User: An arginine sits on a helix in the site this antibody Fv faces on PTS system lactose/cellobiose-family transporter subunit IIB.

Target: MNILLVCANGASTGVLVEKMKNFCSEHEKLKTKTINIEATSFENLKSYIQANDTDVVLVAPQIRFKEDDVVEACKNYKIAVGLIDTKHYGRMDAPSVMKSAIELYKNR

Starting Fv: VH: QVQLVQSGAEVKKPGASVKVSCKASGYTFTDYLINWVRQATGQGLEWMGWIDPDNGNTGYAQKFQGRVTMTRNTSISTAYMELSSLRSEDTAVYYCARIYWTKYGAAFDYWGQGTTVTVSS VL: QSVLTQPPSVSAAPGQKVTISCSGSSSLLGAIDVSWYQQLPGTAPKLLIYDDNKRPSGIPDRFSGSKSGTSATLGITGLQTGDEADYYCGTSDFGEGLGFVFGGGTKLTVL

The predicted pose of the binder on its target:
């Protein structure tokens, strides 16, 4: 499962990505799966998904106004798009963000 | 009833440190981040940083990075803000506030009464 | 300068209506819901509005909020002398440090 976080710019999304990777490496069921988690800017989204297999795109709260543009960029791929809840982003709640990504993946 | 009660006023000399406490009651202390906000006389609100009481993680405004330390003691539901290398420009009222997040935003729904810190020689 | 821009002052007579504006960037007000705070003289700030337009319990409905694009507005109707205060907008700033940002504040005078 390949997860891409789309952000405006900044270190905070990188911190969340690392916390998600650590959660996956320590979780009994997830540590045995191949899960890739990366971040990119909105500006690089189209080029990234053309070059890399992507299953789930998570939109950071600070670019919520771009959510429809992200859905449009992903429309011709088998990619599920969802917004990261401001509550989970603000607390760096990696388990809840991973749960949301898994649910998006299952329903795509 | 949610309450945030802060420690009393402080007078400090330049170069000293100050540590302000914020005791929470009426809710589960570890469920909400505590933020610190200051206000110099006649000035606006200035955000300083947050602490997550559940794990002790912090985030600081760049202006205060290296001078501020935020801690907590979960057994007494108390958050702390320590500001070092004090200058006269640090004279302000210091508030603690609980942040409440929704799906699309955040707000400070409860505030402490404020702690006046005066830095003078 | 604050990244959220408010007028420094507004005034109106008792019983009238006033609005207070707050402008910000697309990544702030365009993306994240705004909150508004009232600070009466000598007191701590108090939450008036959250999620752009919602009132916490105990806030009268003469206080209202709205947002369009990157501009938010606090409306106050039926002005009372007790409404004389400083008013701040604020929003989360998830750039560096998972922070928060306030507008510069607006002093409301009730004449």
């Amino acid at each position: 499962m390949n997860i891409l976080l789309v952000c405006a710019n900044g270190a905070s999304t990188g911190v969340l990505v690392e916390k998600m990777k650590n959660f996956c490496s320590e979780h009994e069921k997830l540590k045995t799966k191949t899960i890739n988690i990366e971040a990119t800017s909105f500006e690089n989204l189209k080029s990234y998904i053309q070059a890399n297999d992507t299953d789930v795109v998570l939109v950071a709260p600070q670019i919520r106004f771009k959510e429809d543009d992200v859905v449009e960029a992903c429309k011709n791929y088998k990619i599920a798009v969802g917004l990261i809840d401001t509550k989970h982003y603000g607390r760096m709640d990696a388990p809840s963000v991973m749960k949301s990504a898994i649910e998006l993946y299952k329903n795509r | 009833q949610v309450q945030l009660v802060q420690s009393g006023a402080e007078v400090k000399k330049p170069g000293a440190s100050v540590k302000v406490s914020c005791k929470a009651s009426g809710y589960t202390f570890t469920d909400y981040l505590i933020n610190w906000v200051r206000q110099a006389t006649g000035q606006g609100l200035e955000w300083m940083g947050w602490i997550d009481p559940d794990n002790g993680n912090t985030g600081y405004a760049q202006k205060f990075q290296g001078r501020v330390t935020m801690t907590r003691n979960t057994s007494i539901s108390t958050a702390y803000m320590e500001l070092s290398s004090l200058r006269s420009e640090d004279t302000a009222v210091y508030y603690c506030a609980r942040i409440y997040w929704t799906k699309y935003g955040a707000a400070f729904d409860y505030w402490g009464q404020g702690t006046t810190v005066t830095v003078s020689s | 300068q604050s990244v959220l821009t408010q007028p420094p002052s507004v005034s109106a007579a008792p019983g009238q209506k006033v609005t207070i504006s707050c402008s910000g960037s697309s990544s702030l007000l365009g993306a994240i819901d705004v909150s508004w705070y009232q600070q009466l003289p000598g007191t701590a700030p108090k939450l008036l509005i959250y999620d752009d337009n919602k009132r916490p319990s105990g806030i009268p409905d003469r206080f209202s909020g709205s947002k369009s694009g990157t501009s938010a507005t606090l409306g106050i109707t039926g002005l009372q002398t007790g409404d004389e205060a400083d008013y701040y907008c604020g929003t989360s700033d998830f750039g560096e440090g998972l922070g928060f940002v306030f507008g510069g504040g607006t002093k409301l005078t009730v004449l």

How do they meet?

Expert: That arginine, target R91, meets the heavy chain (HC), while target R64 meets both HC and the light chain (LC). All structures and binding changes here are computed, not measured. Numbering is sequential along each chain, and the reference is the best design so far.

User: LC F94 rests against target P61, T86, Y89 and G90, and its backbone hydrogen-bonds to S12. Is LC F94Y predicted to raise, lower or preserve binding?

Expert: Lower it. No reliable pose emerges; perhaps the added hydroxyl has no room in this niche.

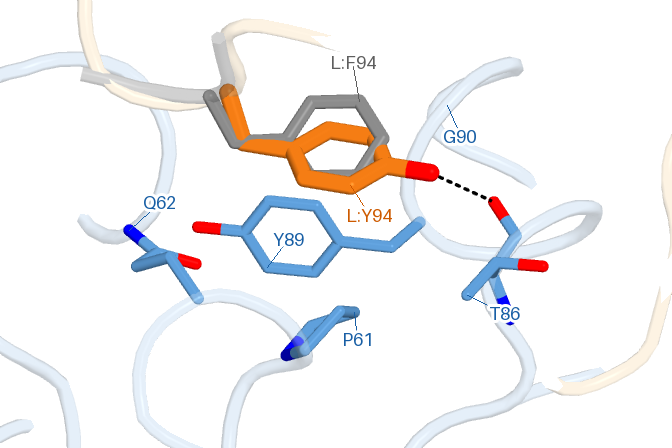
LC F94Y, old side chain gray and new orange, with target P61, T86, Y89 and G90 in blue. The close-ups each come from a single predicted structure, whose polar contacts are dashed; the description keeps to bonds found in a majority of the models.

User: LC D33 forms a salt bridge with target R64. Which is modelled to bind more tightly, LC D33V or the reference?

Expert: The reference. The mutant's placement is uncertain, but valine cannot pair with a charge, which probably matters in this design.

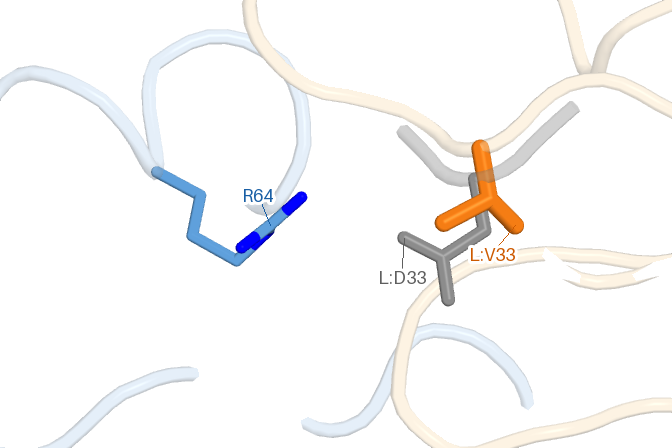
LC D33V beside target R64.

User: LC L98 touches target Y89 and M92. Is LC L98V expected to bind more tightly than the reference?

Expert: No, about as tightly, so leucine stays. Valine touches target G90 instead, apparently a fair exchange.

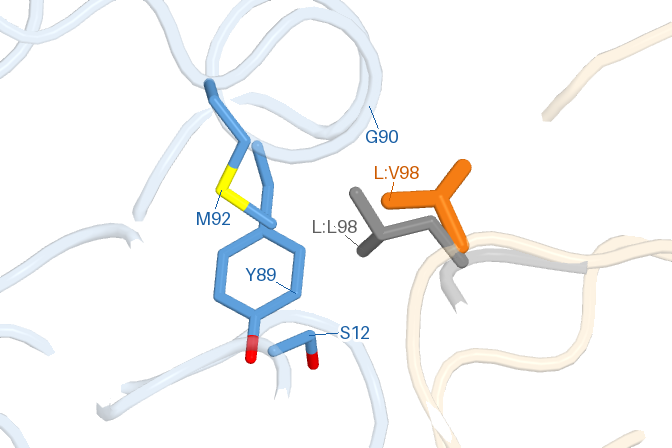
LC L98V with target S12, Y89, G90 and M92.

User: LC I32 lies against target Q62. Would LC I32M be a stronger or weaker candidate?

Expert: Weaker, the prediction suggests. There is no dependable pose to explain why, though the longer, more flexible methionine may fit poorly.

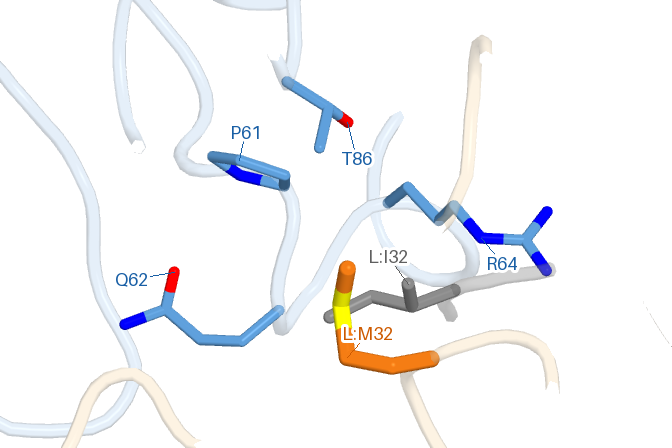
LC I32M near target P61, Q62 and R64.

User: LC S92 has no steady target contact. Is LC S92F a tighter or looser binder?

Expert: Tighter, as computed, and it becomes the reference. Phenylalanine makes no steady contact either, but LC I32 gains target P61, while HC K103 loses its backbone hydrogen bonds to target T86. The ring may act indirectly by shifting the loops.

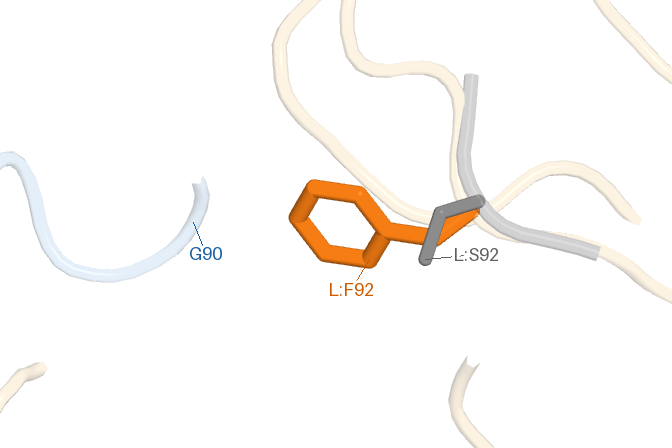
LC S92F near target G90.

User: HC L33 touches target R91, and LC D33 pairs with target R64. Does binding get worse or better with HC L33E plus LC D33V?

Expert: Far better, by prediction, and both carry forward. HC E33 lies along target R91 and forms a salt bridge, while LC V33 only grazes target R64. Target R91 gains packing from HC W50 and W101 but loses its bonds to HC T30, D31 and D52. LC F92 now reaches target G90. Since LC D33V alone hurt earlier, the glutamate is the likelier cause, though it is never tested alone.

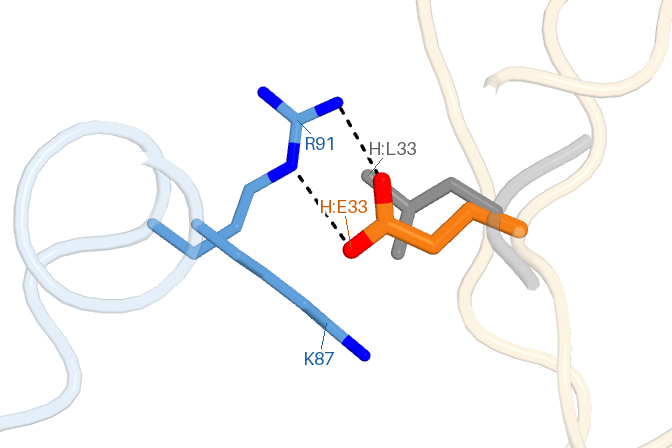
HC L33E with target K87 and R91, the old binder laid onto the new pose.

User: LC F92 touches target G90, LC G95 grazes target S12, and LC L98 touches target M92. Do LC F92S, G95Y and L98S together raise, lower or preserve binding?

Expert: They lower predicted binding sharply. None of the new residues holds a contact, and LC F94 loses a backbone hydrogen bond to target Q62. Lost hydrophobic packing is plausible, but the blame cannot be divided.

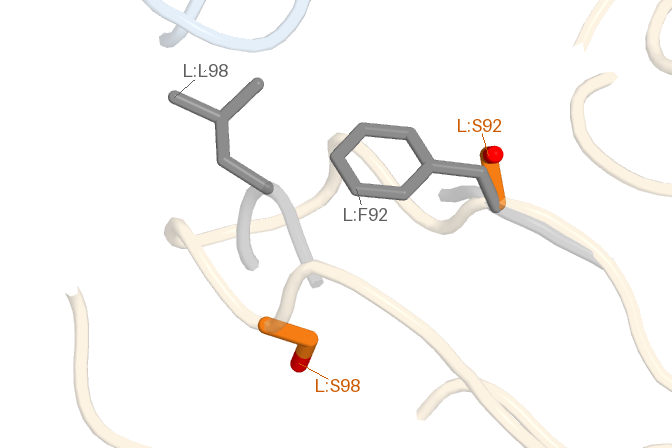
LC L98S and F92S, the old binder laid onto the new pose.

User: HC D52 now has no steady contact, while HC W101 covers target T86, K87 and R91. Which binds more tightly, HC D52Y with W101E, or the reference?

Expert: The reference, by a wide predicted margin. The mutant has no trustworthy pose. Losing the broad indole may be responsible, though the tyrosine could contribute.

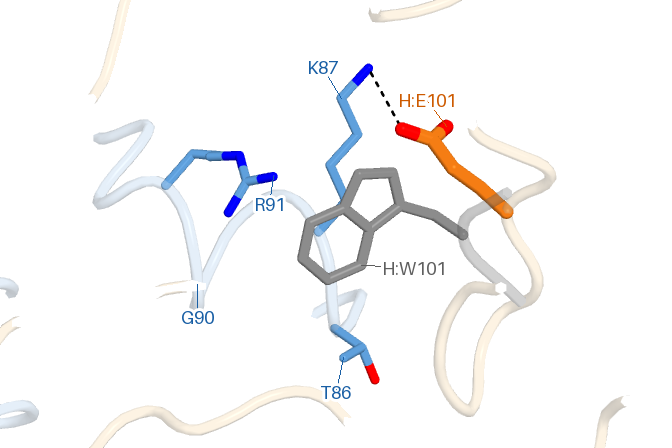
HC W101E with target T86, K87, G90 and R91.

User: HC Y104 touches target R64, LC A31 target Q62 and F65, and LC L98 target M92. Does combining HC Y104W, LC A31D and LC L98Y tighten binding?

Expert: No, modelled binding is far looser. HC W104 keeps target R64, LC D31 spans target Q62 through F65 with added hydrogen bonds, and LC Y98 touches target S12 and M92 and bonds to the G90 backbone. HC W101 loses target R91, however, which may outweigh those gains.

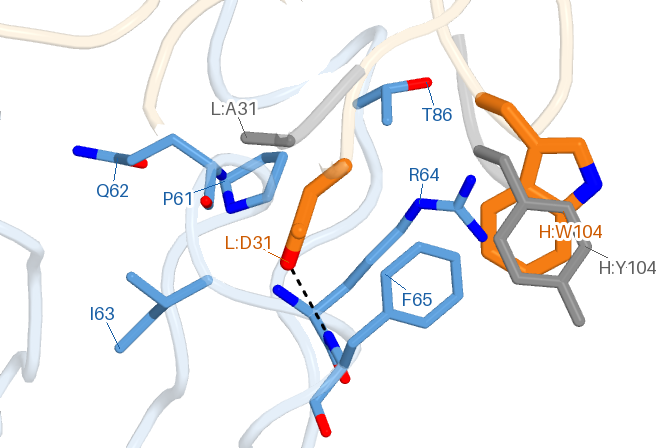
LC A31D and HC Y104W with target Q62, I63, R64 and F65.

User: LC F92 sits against target G90. Would LC F92V be stronger or weaker?

Expert: Weaker, it seems from the prediction. Valine just brushes target T86, and LC F94 loses backbone hydrogen bonds to target S12 and Q62. HC K103 replaces HC T102 in bonding to target T86. The larger ring may brace both loops.

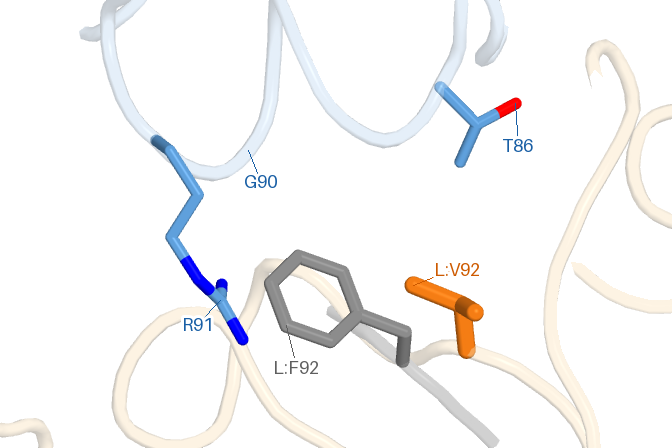
LC F92V with target T86, G90 and R91.

User: HC W101 covers target T86, K87 and R91. Is HC W101Y alone tighter or looser?

Expert: Much looser, as modelled, with no credible pose. Being aromatic seems insufficient here; this helix probably needs tryptophan's larger face.

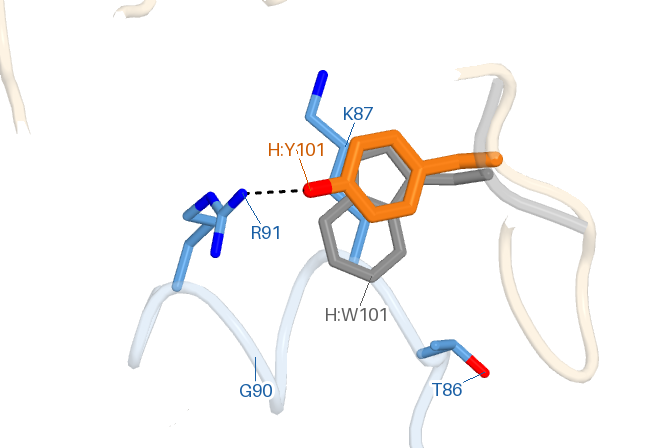
HC W101Y with target T86, K87, G90 and R91.

User: HC I99 only grazes target R91. Does binding get worse or better with HC I99L?

Expert: Most likely better, by prediction, making this the reference. Leucine also just grazes target R91, but HC W101 gains target G90, LC F92 gains target R91, and LC I32 gains target Q62. Moving the side chain's branch may let its neighbours settle closer.

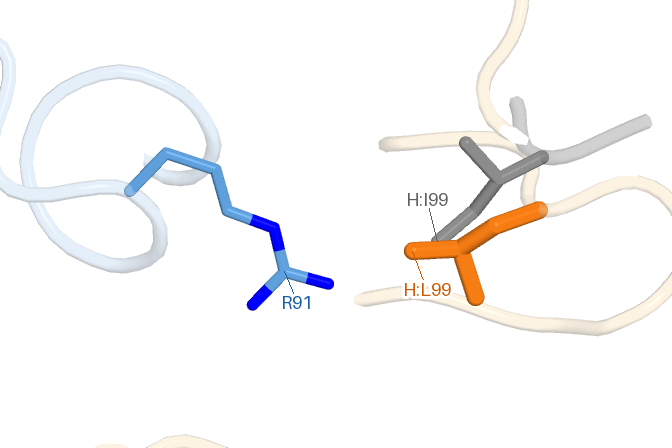
HC I99L beside target R91.

User: HC Y104 touches target R64, and LC S27 has no steady contact. LC L98 touches target S12 and M92, its backbone bonding to R91. What do HC Y104R, LC S27T and LC L98D do to binding?

Expert: They are predicted to lower it. HC R104 scarcely reaches target R64 and T86, and neither new LC residue holds a contact. Trading packed side chains for charged ones that make little contact probably costs more than it returns.

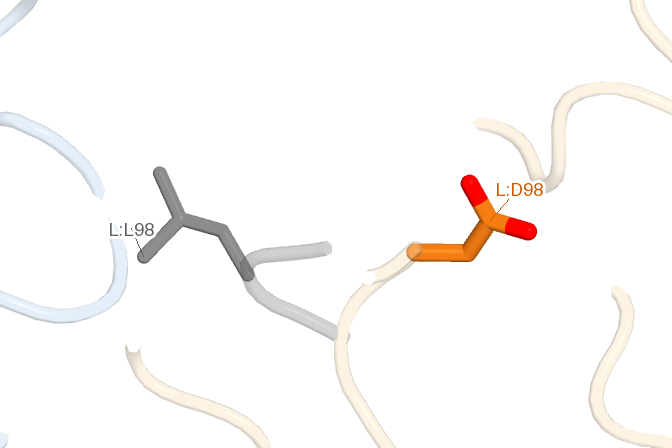
LC L98D, the old binder laid onto the new pose.

User: LC A31 touches target Q62 and F65, its backbone bonding to target R64, which LC V33 grazes. Which binds more tightly, LC A31W with V33D, or the reference?

Expert: The reference, as computed. LC D33 restores the salt bridge with target R64, but LC W31 touches target Q62 and I63 while losing F65 and the backbone bond. Its bulk may displace the loop, though neither mutation is isolated.

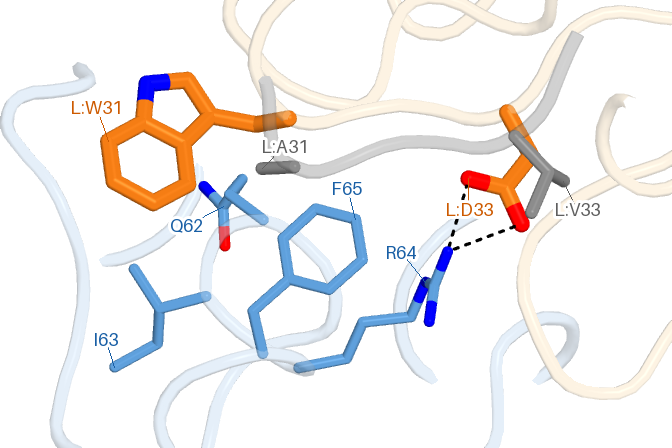
LC A31W and V33D with target Q62, I63, R64 and F65.

User: LC F92 now meets both target G90 and R91. Does LC F92V bind more tightly than this newer reference?

Expert: No, it is again predicted to bind less tightly. Valine holds no contact, HC W101 loses target G90, and HC T102 loses its bond to target T86, consistent with a bracing role for the ring.

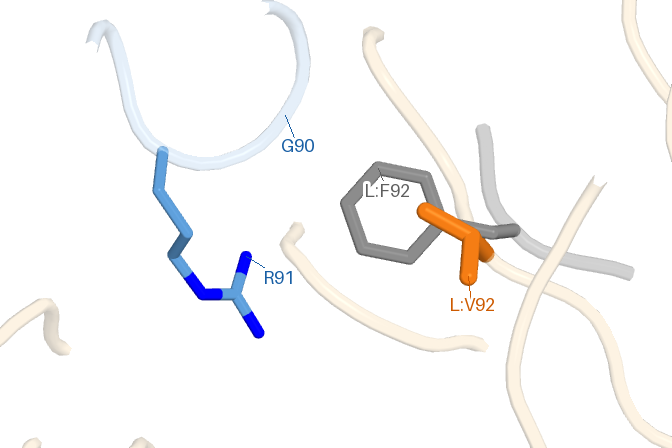
LC F92V with target G90 and R91.

User: HC Y104 touches target R64, LC I32 touches target Q62, and LC F100 has no steady contact. Would HC Y104K, LC I32N and LC F100Y make a stronger or weaker candidate?

Expert: Stronger, the prediction suggests, and all three are kept. HC K104 still lies against target R64, LC N32 brushes target Q62 and R64, and LC Y100 makes no steady contact. These contacts do not explain the gain.

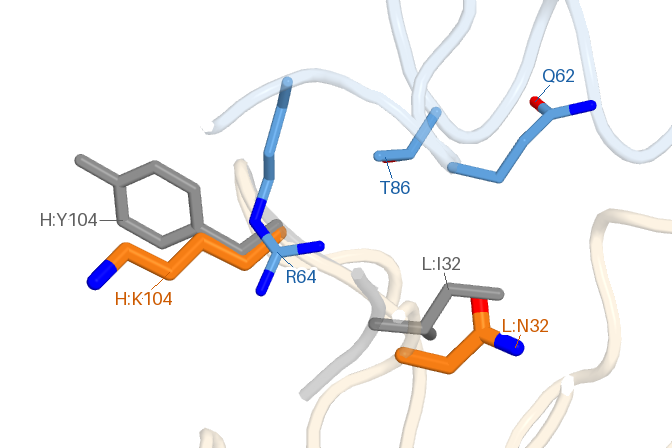
HC Y104K and LC I32N with target Q62, R64 and T86.

User: Which design is best overall?

Expert: That last mutant, predicted to bind far better than the start, with a confidently modelled interface. It carries HC L33E, I99L and Y104K, and LC I32N, D33V, S92F and F100Y.

Final Fv: VH: QVQLVQSGAEVKKPGASVKVSCKASGYTFTDYEINWVRQATGQGLEWMGWIDPDNGNTGYAQKFQGRVTMTRNTSISTAYMELSSLRSEDTAVYYCARLYWTKKGAAFDYWGQGTTVTVSS VL: QSVLTQPPSVSAAPGQKVTISCSGSSSLLGANVVSWYQQLPGTAPKLLIYDDNKRPSGIPDRFSGSKSGTSATLGITGLQTGDEADYYCGTFDFGEGLGYVFGGGTKLTVL

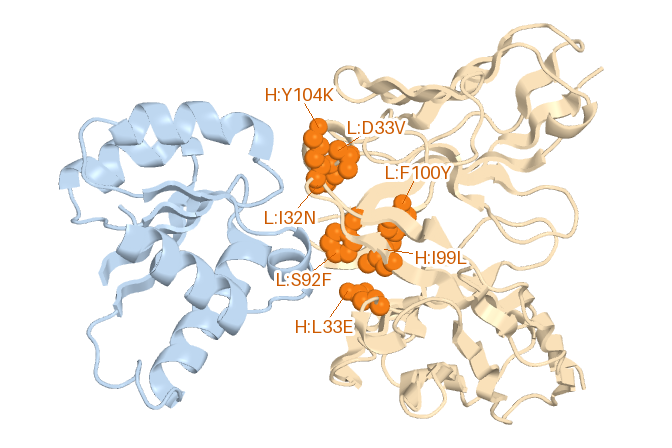
The final complex, target pale blue and binder pale orange, with side chains that differ from the start as orange spheres.

User: What does this target want from a binder?

Expert: The predictions favor surrounding target R91 with a glutamate at HC 33 and the aromatic faces of HC W50, HC W101 and LC F92, with leucine nearby at HC 99. They favor phenylalanine at LC 94, against target P61, Y89 and G90, and an aliphatic residue at LC 98. Near target R64, a small LC A31 that keeps its backbone hydrogen bond looks preferable, and the salt bridge appears dispensable once HC E33 and LC F92 are present.

They disfavor shrinking HC W101 or LC F92, adding a hydroxyl to LC F94, and methionine at LC 32. Polar residues at LC 98 and larger ones at LC 31 also look risky, though that evidence comes only from combined mutations.